# Side-chain replacements in a minibinder against an N-acetyltransferase domain

The target is an N-acetyltransferase domain-containing protein, and the sequence used here may represent a single domain of it.

Target sequence: MKIIIHKEEKKDYRIVEEITREAFWNLYIPGAMEHFIAHSIRKHPDYLPELSFVIELNGKIIGSIIYTKAKVVDSTGVEHPLISFGPVSILPEYHRQGFGRKLIEHSINEAKKLGYKAIIIGGFTYHYHPYGFVGSKKYNIAMPDGKFYTGIMVLPLYEGALDGISGTVHFSEAMYPDESVFAEYEATFPEKEKKVLPCQAEFETAVSELDTNSYE

Starting sequence of the 72-residue minibinder: SFLRFRYDELSDEELEELFEEFKERQKEFIEALEKEGDPPVEKLYLTEEEKRERFLEVMNMLPLFNFGEERN

The predicted pose of the binder on its target:
């Protein structure tokens, strides 16, 4: 069994979008849009190719992680660069075998080597707590509406990385591509059945959950 | 001052179309839960304004929920 993690290249873009479509299909909503987000990221100046990786098993790409620039804007309007990742995709047949963990850990280690301050992301706490991610409320970093969502988490990459950094987080606009052209993009893929599934209830609950931890 | 993000860039008509799609998905979601015999009844009593607030939260958070692996 040969596992290789390497930076994605332009020739990998479509297979990564196919994998992402499979990984997210019917997971959070009926259908998926994360492959469209991945497609759009590569065209945006916030794309970080030095941190965007694929994982191969026996010469087959089975997963990907994509990074973009993010920032915290403090109360004085000063912008503090951070980074974010997503989508993180593993082909469904390879789920729960540690491939997602290998990919995420590799990317975190590379971000540390490159000297980035912190990674800020959205997701479920049970996915990211094992890597040391913590609610962004601990560092007084809110979403632009001023709220602290349980699903917004940050990982400082060195001791003191977030000293003096607080305010609101702003993810890349590439995460919110123009939905008016999605149907045309989606038509380039085989039809797949959209389903309402119970796992979507977990997502619906999680997106509205506010962090009430005091963090002292 | 209140900071705005993503929704401020959509036209009112585009936002209303997305909100109608969201409401239809919520209706389908409730129907699926009712088939399982334990529906979350509180969603049936949301005002239009509360539904819109939930919709806006979903619009901003969905792209950020970033891990593509089935949890069950």
């Amino acid at each position: 069994m040969k596992i290789i993690i390497h930076k994605e290249e332009k020739k990998d873009y479509r297979i990564v979008e196919e994998i992402t479509r499979e990984a997210f299909w019917n997971l959070y909503i009926p259908g998926a849009m994360e492959h469209f987000i991945a497609h759009s990221i590569r065209k945006h100046p916030d794309y970080l190719p030095e941190l965007s990786f694929v994982i191969e098993l026996n010469g087959k790409i089975i997963g990907s992680i994509i990074y973009t620039k993010a920032k915290v804007v403090d109360s004085t309007g000063v912008e503090h660069p951070l980074i974010s990742f997503g989508p993180v995709s593993i082909l469904p047949e390879y789920h729960r075998q540690g491939f997602g963990r290998k990919l995420i850990e590799h990317s975190i280690n590379e971000a540390k080597k490159l000297g980035y301050k912190a990674i800020i992301i959205g997701g479920f706490t049970y996915h990211y707590h094992p890597y040391g991610f913590v609610g962004s409320k601990k560092y007084n970093i809110a979403m632009p509406d001023g709220k602290f969502y349980t699903g917004i988490m940050v990982l400082p990459l060195y001791e003191g990385a977030l000293d003096g950094i607080s305010g609101t987080v702003h993810f890349s606009e590439a995460m919110y591509p123009d939905e008016s052209v999605f149907a045309e993009y989606e038509a380039t893929f085989p039809e797949k059945e959209k389903k309402v599934l119970p796992c979507q209830a977990e997502f619906e609950t999680a997106v509205s959950e506010l962090d009430t931890n005091s963090y002292e | 001052s209140f900071l705005r993000f993503r929704y401020d860039e959509l036209s009112d008509e585009e936002l209303e179309e997305l909100f109608e799609e969201f409401k239809e998905r919520q209706k389908e979601f409730i129907e699926a839960l009712e088939k399982e015999g334990d529906p979350p009844v509180e969603k049936l009593y949301l005002t239009e304004e509360e539904k819109r607030e939930r919709f806006l939260e979903v619009m901003n958070m969905l792209p950020l929920f970033n891990f593509g692996e089935e949890r069950n």

The site combines strands, loops and helices of the target. Binder residues 61 to 67, at the end of helix 3 and in the following loop, lie against aromatic and aliphatic side chains and form hydrogen bonds to the target's backbone. Binder helices 1 and 3 also meet the target segment from Val196 to Ser208, which mixes nonpolar residues with glutamates.

The structures and outcomes described here are computed rather than measured, so even plausible effects on binding remain predictions. Each step ranks a variant against the reference, the best design up to that point.

## Step 1: Val58Tyr/Glu70Asp

The double replacement Val58Tyr/Glu70Asp is predicted to be deleterious. In helix 3 of the reference, Val58 only grazes target Phe203, Glu204 and Val207, while loop residue Glu70 uses its backbone to hydrogen-bond with target His95 and Arg96. The variant cannot be placed reliably. Tyrosine may be too bulky here, but the two replacements are not separated, and neither is kept.

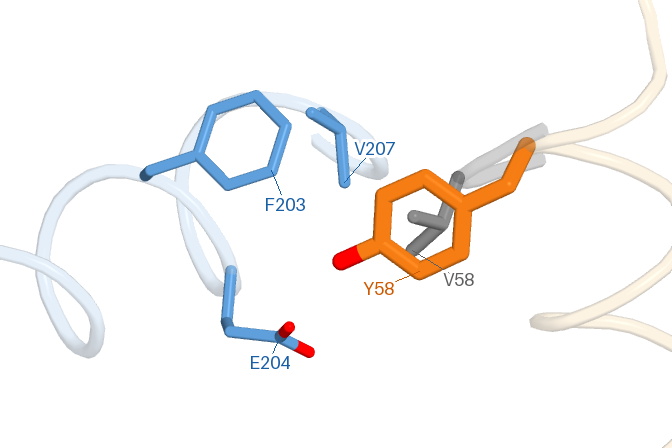
Val58Tyr laid onto the reference pose, with the old side chain in gray, the new one in orange and target Phe203, Glu204 and Val207 in blue. Throughout, dashed lines are the polar contacts of just the one model drawn; only those that persist from model to model count as bonds in the text.

## Step 2: Leu62Lys

Leu62Lys is computed to be unfavorable. The leucine, in binder helix 3, rests against target Tyr28, Ile29 and Phe203, and with lysine no dependable bound arrangement emerges. A likely cause is the cost of bringing a charge into this largely nonpolar patch. The reference is unchanged.

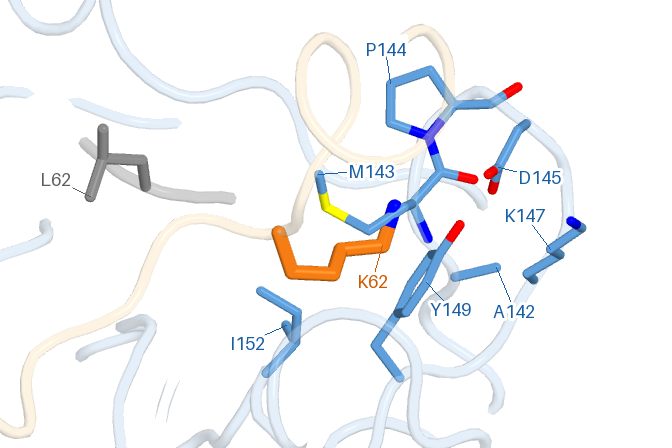
Leu62Lys laid onto the reference pose, with target residues including Met143, Lys147, Tyr149 and Ile152.

## Step 3: Asn60Asp/Asn66Pro

With Asn60Asp/Asn66Pro, the modelled interface deteriorates and the binder's position becomes uncertain. Binder Asn60, in helix 3, makes a backbone hydrogen bond to target Tyr176. In the binder's loop, the Asn66 side chain bonds to target Tyr128 and the backbone of Phe85 and Gly122, while its main chain pairs with target Val88 and Gly122.

Proline has neither a side-chain amide nor a backbone NH, so it could not sustain this whole network. The new charge at position 60 may also contribute. Both asparagines stay.

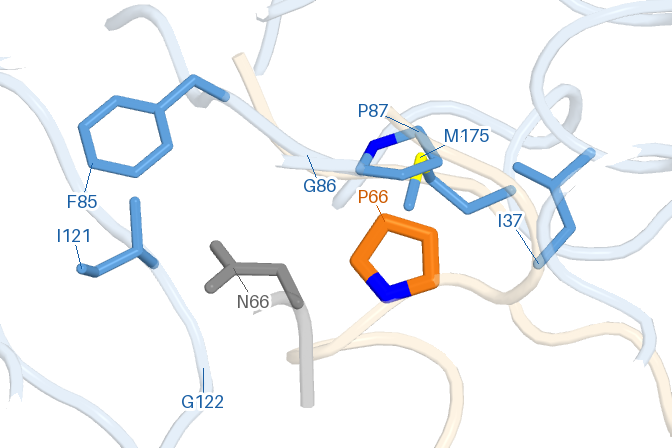
Asn66Pro laid onto the reference pose, with target residues including Phe85, Gly86, Pro87 and Gly122.

## Step 4: Leu18Tyr/Pro63Leu

Leu18Tyr/Pro63Leu is predicted to be deleterious and is set aside. Binder Leu18, in helix 1, has only marginal contact with target Glu179, whereas Pro63, in helix 3, sits against target Met175 and Tyr176. The variant yields no trustworthy complex. The proline's closer involvement makes its loss the likelier cause, although this step cannot establish that.

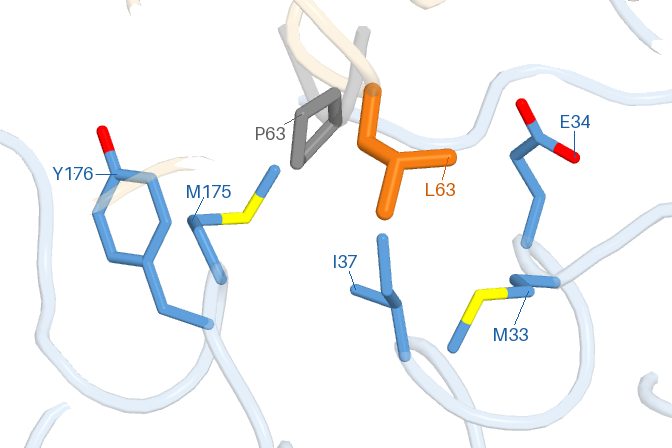
Pro63Leu with target Met33, Glu34, Ile37, Met175 and Tyr176.

## Step 5: Met61His

Met61His is computed to be unfavorable. The flexible methionine of binder helix 3 fits among target Tyr149, Ile152 and Val207, and the histidine variant has no well-defined binding mode. A rigid, more polar ring probably adapts less well to this hydrophobic surface. Methionine is retained.

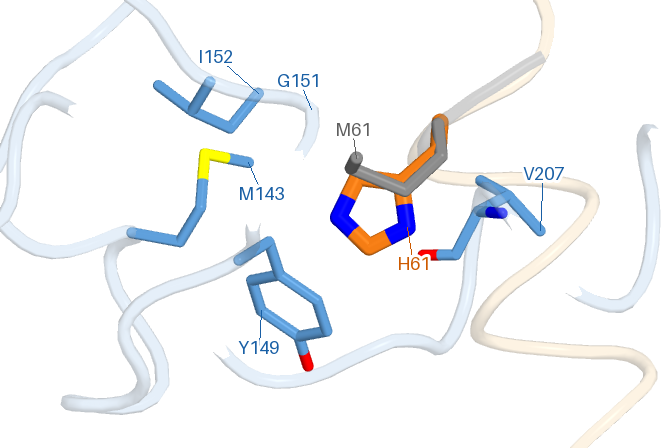
Met61His with target Met143, Tyr149, Gly151, Ile152 and Val207.

## Step 6: Glu36Ala/Pro40Arg

With Glu36Ala/Pro40Arg, the modelled interface improves. Glu36 in binder helix 1 brushes target Pro198, and the alanine makes no lasting contact. In helix 2, Pro40 has no steady partner, but Arg40 reaches target Ala201 and hydrogen-bonds to the backbone of Pro198.

Binder Phe29 and Lys43 gain contacts with target Glu204 and Thr205, respectively, while binder Pro63 and Phe65 lose those with target Met175 and Ala206. Arginine's reach may help, as may removing a negative charge near an acidic helix. Both replacements enter the reference.

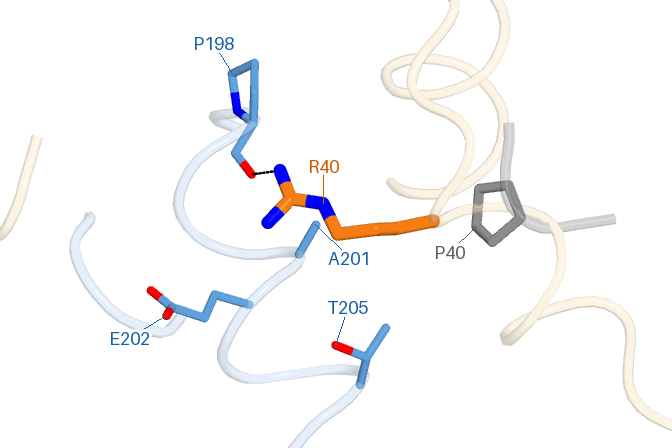
Pro40Arg, with the earlier binder laid onto the new pose, beside target Pro198, Ala201, Glu202 and Thr205.

## Step 7: Leu62Tyr

Leu62Tyr is predicted to be beneficial. Tyrosine preserves the leucine's contacts with target Ile29 and Phe203 and extends to Tyr28, Met33 and Glu34, forming hydrogen bonds to Glu34 and the backbone of Met33. Among the shifts elsewhere, binder Arg40 gains a salt bridge with target Glu202.

Together with the lysine variant, this suggests that the pocket suits a large nonpolar body with an uncharged polar tip. Tyr62 is carried forward.

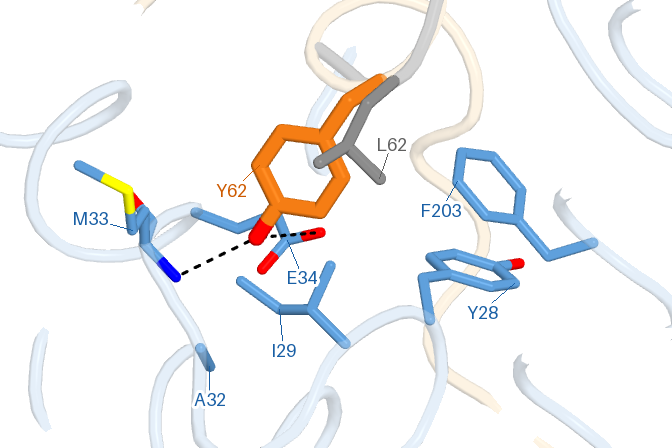
Leu62Tyr with target Tyr28, Ile29, Met33, Glu34 and Phe203.

## Step 8: Glu69Asp

Glu69Asp is predicted to be neutral. In the binder's C-terminal loop, Glu69 lies against target Ile90 and His95 and hydrogen-bonds to the backbone of Arg96. The shorter aspartate touches target Leu27 and His95 and lacks that bond, which therefore seems to contribute little. The reference keeps glutamate.

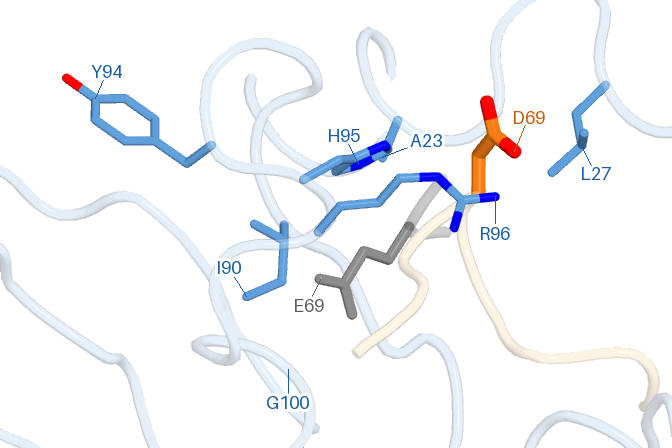
Glu69Asp with target residues including Leu27, Ile90, His95 and Arg96.

## Step 9: Gln26Lys/Arg71Val

Gln26Lys/Arg71Val is computed to be strongly unfavorable. In binder helix 1, lysine exchanges the glutamine's hydrogen bond with target Glu204 for a salt bridge. Near the binder's C terminus, Arg71 has no steady contact in this reference, whereas Val71 meets target Ile90 and pairs with the backbone of Gly100.

Binder Asn72 also gains backbone bonds, but Phe67 loses its packing against target Val88 and Tyr128. The tail may be acquiring contacts at the expense of a more valuable aromatic anchor. Neither replacement can be blamed alone, and both are dropped.

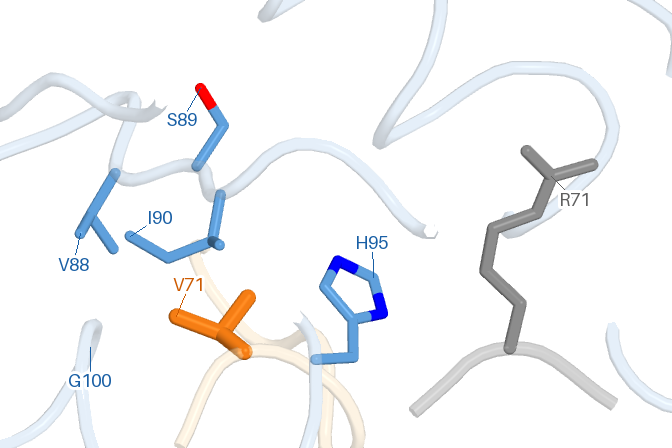
Arg71Val, with the earlier binder laid onto the new pose, beside target Val88, Ile90, His95 and Gly100.

## Step 10: Pro63Val

With Pro63Val, the modelled interface deteriorates sharply. Binder Pro63 nestles against target Ile37, Met175 and Tyr176, and the valine variant finds no convincing placement. Since valine is also nonpolar, the proline's compact ring or its restraint on the backbone probably matters, a reading consistent with step 4. Proline stays.

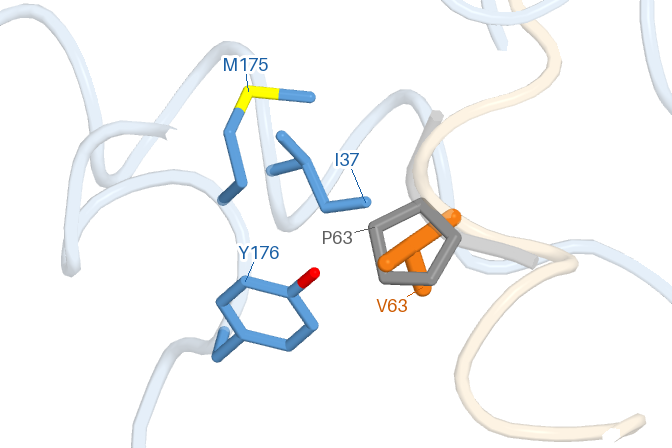
Pro63Val with target Ile37, Met175 and Tyr176.

## Step 11: Glu69Ser

Glu69Ser is computed to make no appreciable difference. Serine gives up the glutamate's packing and its hydrogen bond to target Arg96, and merely skims target His95 and His127. Taken with the aspartate variant, this implies that neither length nor charge is critical at binder position 69. The reference stands.

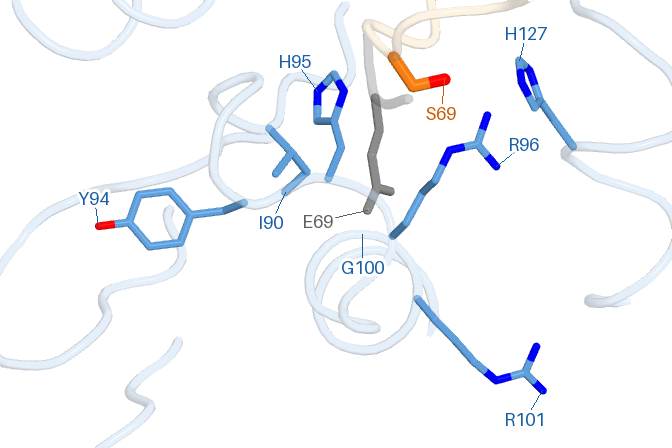
Glu69Ser with target residues including Ile90, His95, Arg96 and His127.

## Step 12: Phe29Leu

Phe29Leu is predicted to be highly beneficial. In binder helix 1, leucine retains the phenylalanine's contacts with target Val196 and Gln200 but no longer touches Glu204. Along the same helix, Phe22, Arg25 and Ala32 gain contacts with target Glu204, Val196 and Pro198, respectively.

The smaller side chain may let the whole helix settle more evenly, outweighing losses such as the salt bridge between binder Arg40 and target Glu202. This variant becomes the reference.

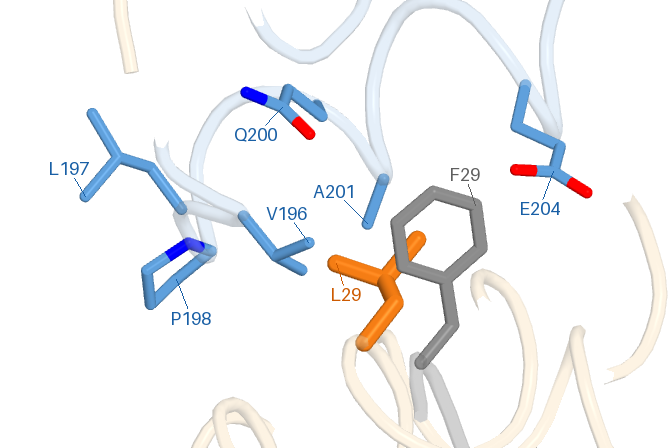
Phe29Leu with target residues including Val196, Pro198, Gln200 and Glu204.

## Step 13: Arg71Tyr

Arg71Tyr is predicted to be neutral and is not adopted. In the current reference, binder Arg71 leans on target Tyr126 and His127, which the tyrosine scarcely reaches. Packing at this end of the binder appears to count for little.

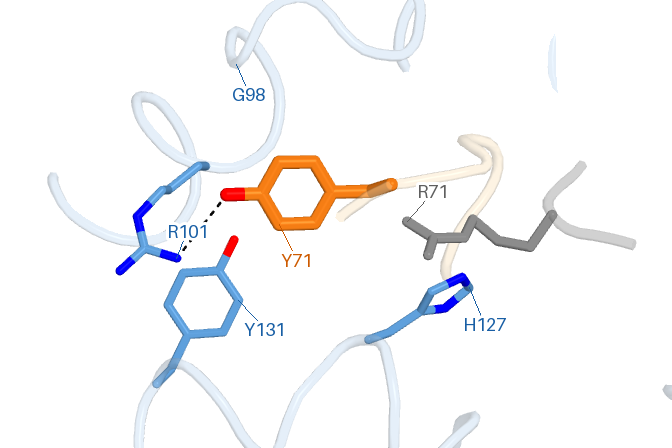
Arg71Tyr, with the earlier binder laid onto the new pose, beside target Gly98, Arg101, His127 and Tyr131.

## Step 14: Arg54Ile

Arg54Ile is computed to be markedly unfavorable. From binder helix 3, Arg54 lies along target Glu204 and Ser208, hydrogen-bonding to the serine and to the glutamate's backbone. With isoleucine, the bound orientation is no longer clear. A short hydrocarbon cannot make these bonds or complement the nearby negative charge, which probably explains the result. Arginine is kept.

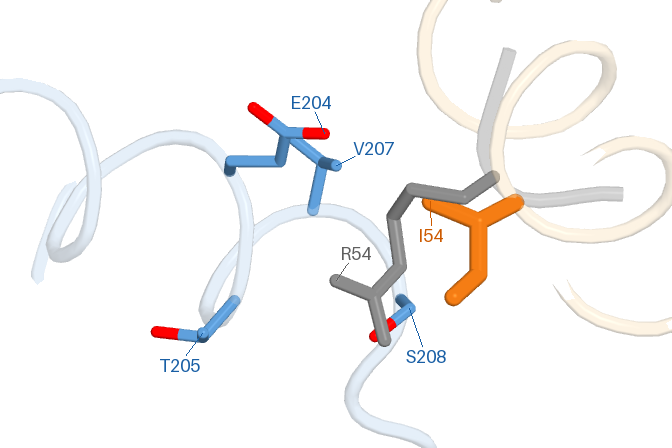
Arg54Ile laid onto the reference pose, with target Glu204, Thr205, Val207 and Ser208.

## Step 15: Glu57Ile

With Glu57Ile, the modelled interface deteriorates. Glu57 in binder helix 3 touches target Ser208, and isoleucine adds target Tyr149 and Val207. Some other contacts also appear, but binder Leu3 and Phe5 lose target Met33, and binder Arg4 loses target Glu179. The local contacts do not explain the outcome, though a looser N terminus might. Glutamate stays.

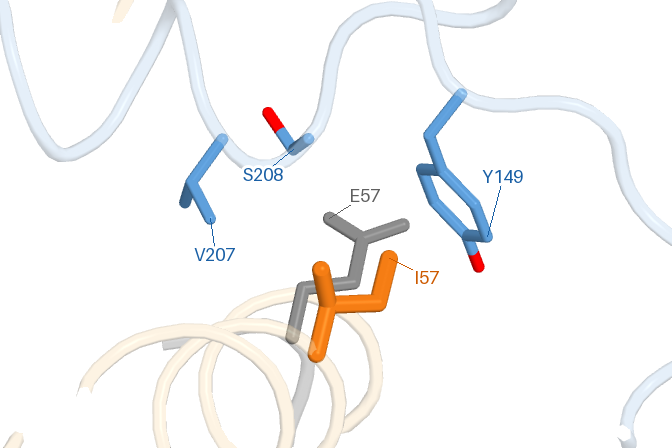
Glu57Ile with target Tyr149, Val207 and Ser208.

## Step 16: Arg71Ile

Arg71Ile leaves the modelled interface about as favorable as before. The arginine's packing against target Tyr126 and His127 gives way to glancing contact with Arg96 and His127, and the reference is retained. Tolerance of both tyrosine and isoleucine suggests that loss of this arginine does not in itself explain step 9.

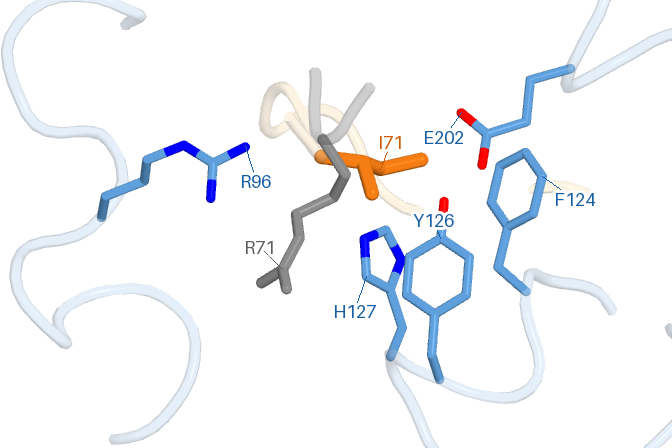
Arg71Ile with target Arg96, Phe124, Tyr126, His127 and Glu202.

## Step 17: Arg25His/Ala32Ile

Arg25His/Ala32Ile is computed to be favorable. Both positions lie in binder helix 1. His25 keeps the arginine's contacts with target Pro30 and Val196, adds Gln200 and gives up a salt bridge with Glu204. Binder Ile32 spans target Val196 and Pro198, where alanine reaches only the proline.

Binder Gln26 gains packing against target Glu204, while binder Arg40 trades its hydrogen bond to target Pro198 for packing. Fuller coverage around target Val196 may account for the gain, but the individual contributions are unresolved. Both replacements are carried forward.

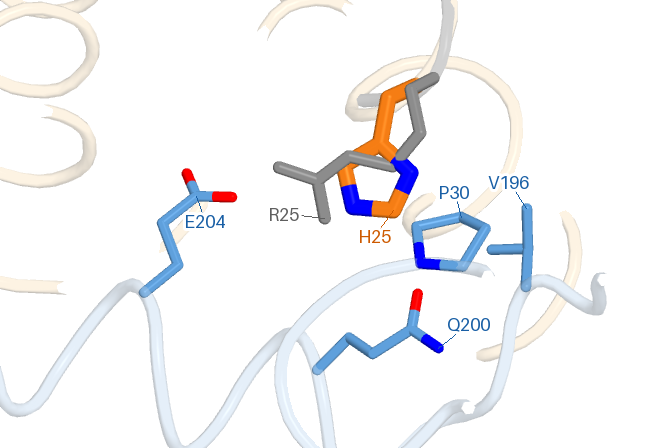
Arg25His with target Pro30, Val196, Gln200 and Glu204.

## Step 18: Phe22His

Phe22His is predicted to be severely deleterious. Phe22, in binder helix 1, lies against target Glu204, and the histidine variant cannot be positioned with confidence. That contact hardly explains so large an effect, so the phenyl ring may also support the binder's own fold. Phenylalanine remains.

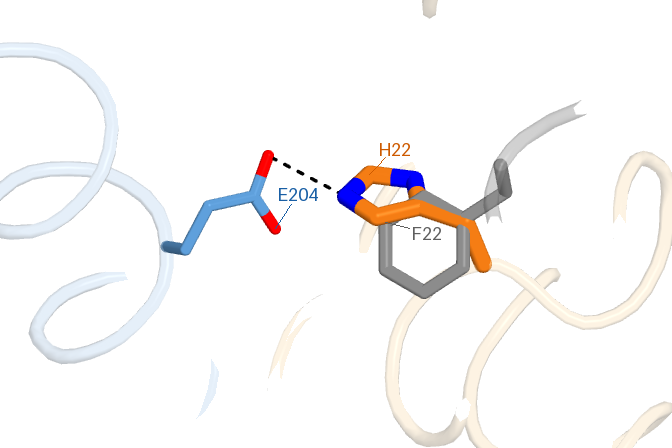
Phe22His with target Glu204.

## The resulting design and what the target favors

The best design of the series is the variant from step 17, which carries Arg25His/Phe29Leu/Ala32Ile/Glu36Ala/Pro40Arg/Leu62Tyr. It ranks far above the starting design, and its interface is predicted with confidence.

Final sequence: SFLRFRYDELSDEELEELFEEFKEHQKELIEILEKAGDPRVEKLYLTEEEKRERFLEVMNMYPLFNFGEERN

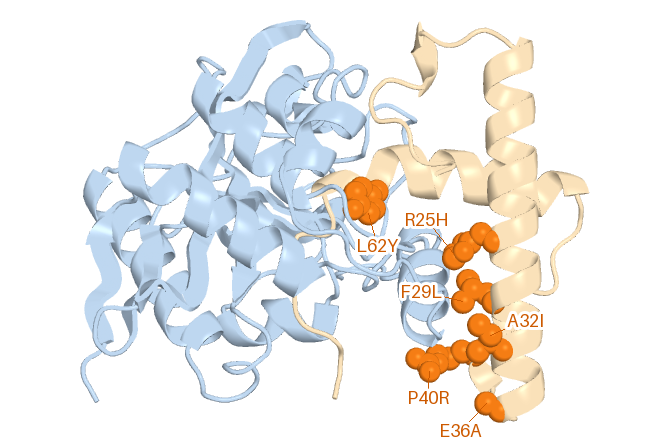
The whole final complex, with the target in pale blue, the binder in pale orange and the side chains that differ from the start as orange spheres.

The predictions favor a binder anchored by residues 61 to 67. They prefer flexible, nonpolar methionine at 61, tyrosine at 62 for both packing and hydrogen bonding, and proline at 63. The contacts also argue for keeping the amide of binder Asn66 and the rings of Phe65 and Phe67, although none of these is varied alone.

Along the target segment from Val196 to Ser208, the predictions favor leucine over phenylalanine at binder position 29, phenylalanine at 22 and a hydrogen-bonding arginine at 54. Binder His25 with Ile32, and Ala36 with Arg40, are supported as pairs. Positions 69 and 71 tolerate each single replacement tried.

The predictions disfavor lysine at binder position 62, histidine at 22 or 61, isoleucine at 54 or 57, and loss of the proline at 63. They also suggest caution with any replacement that gains local contacts while loosening established ones elsewhere.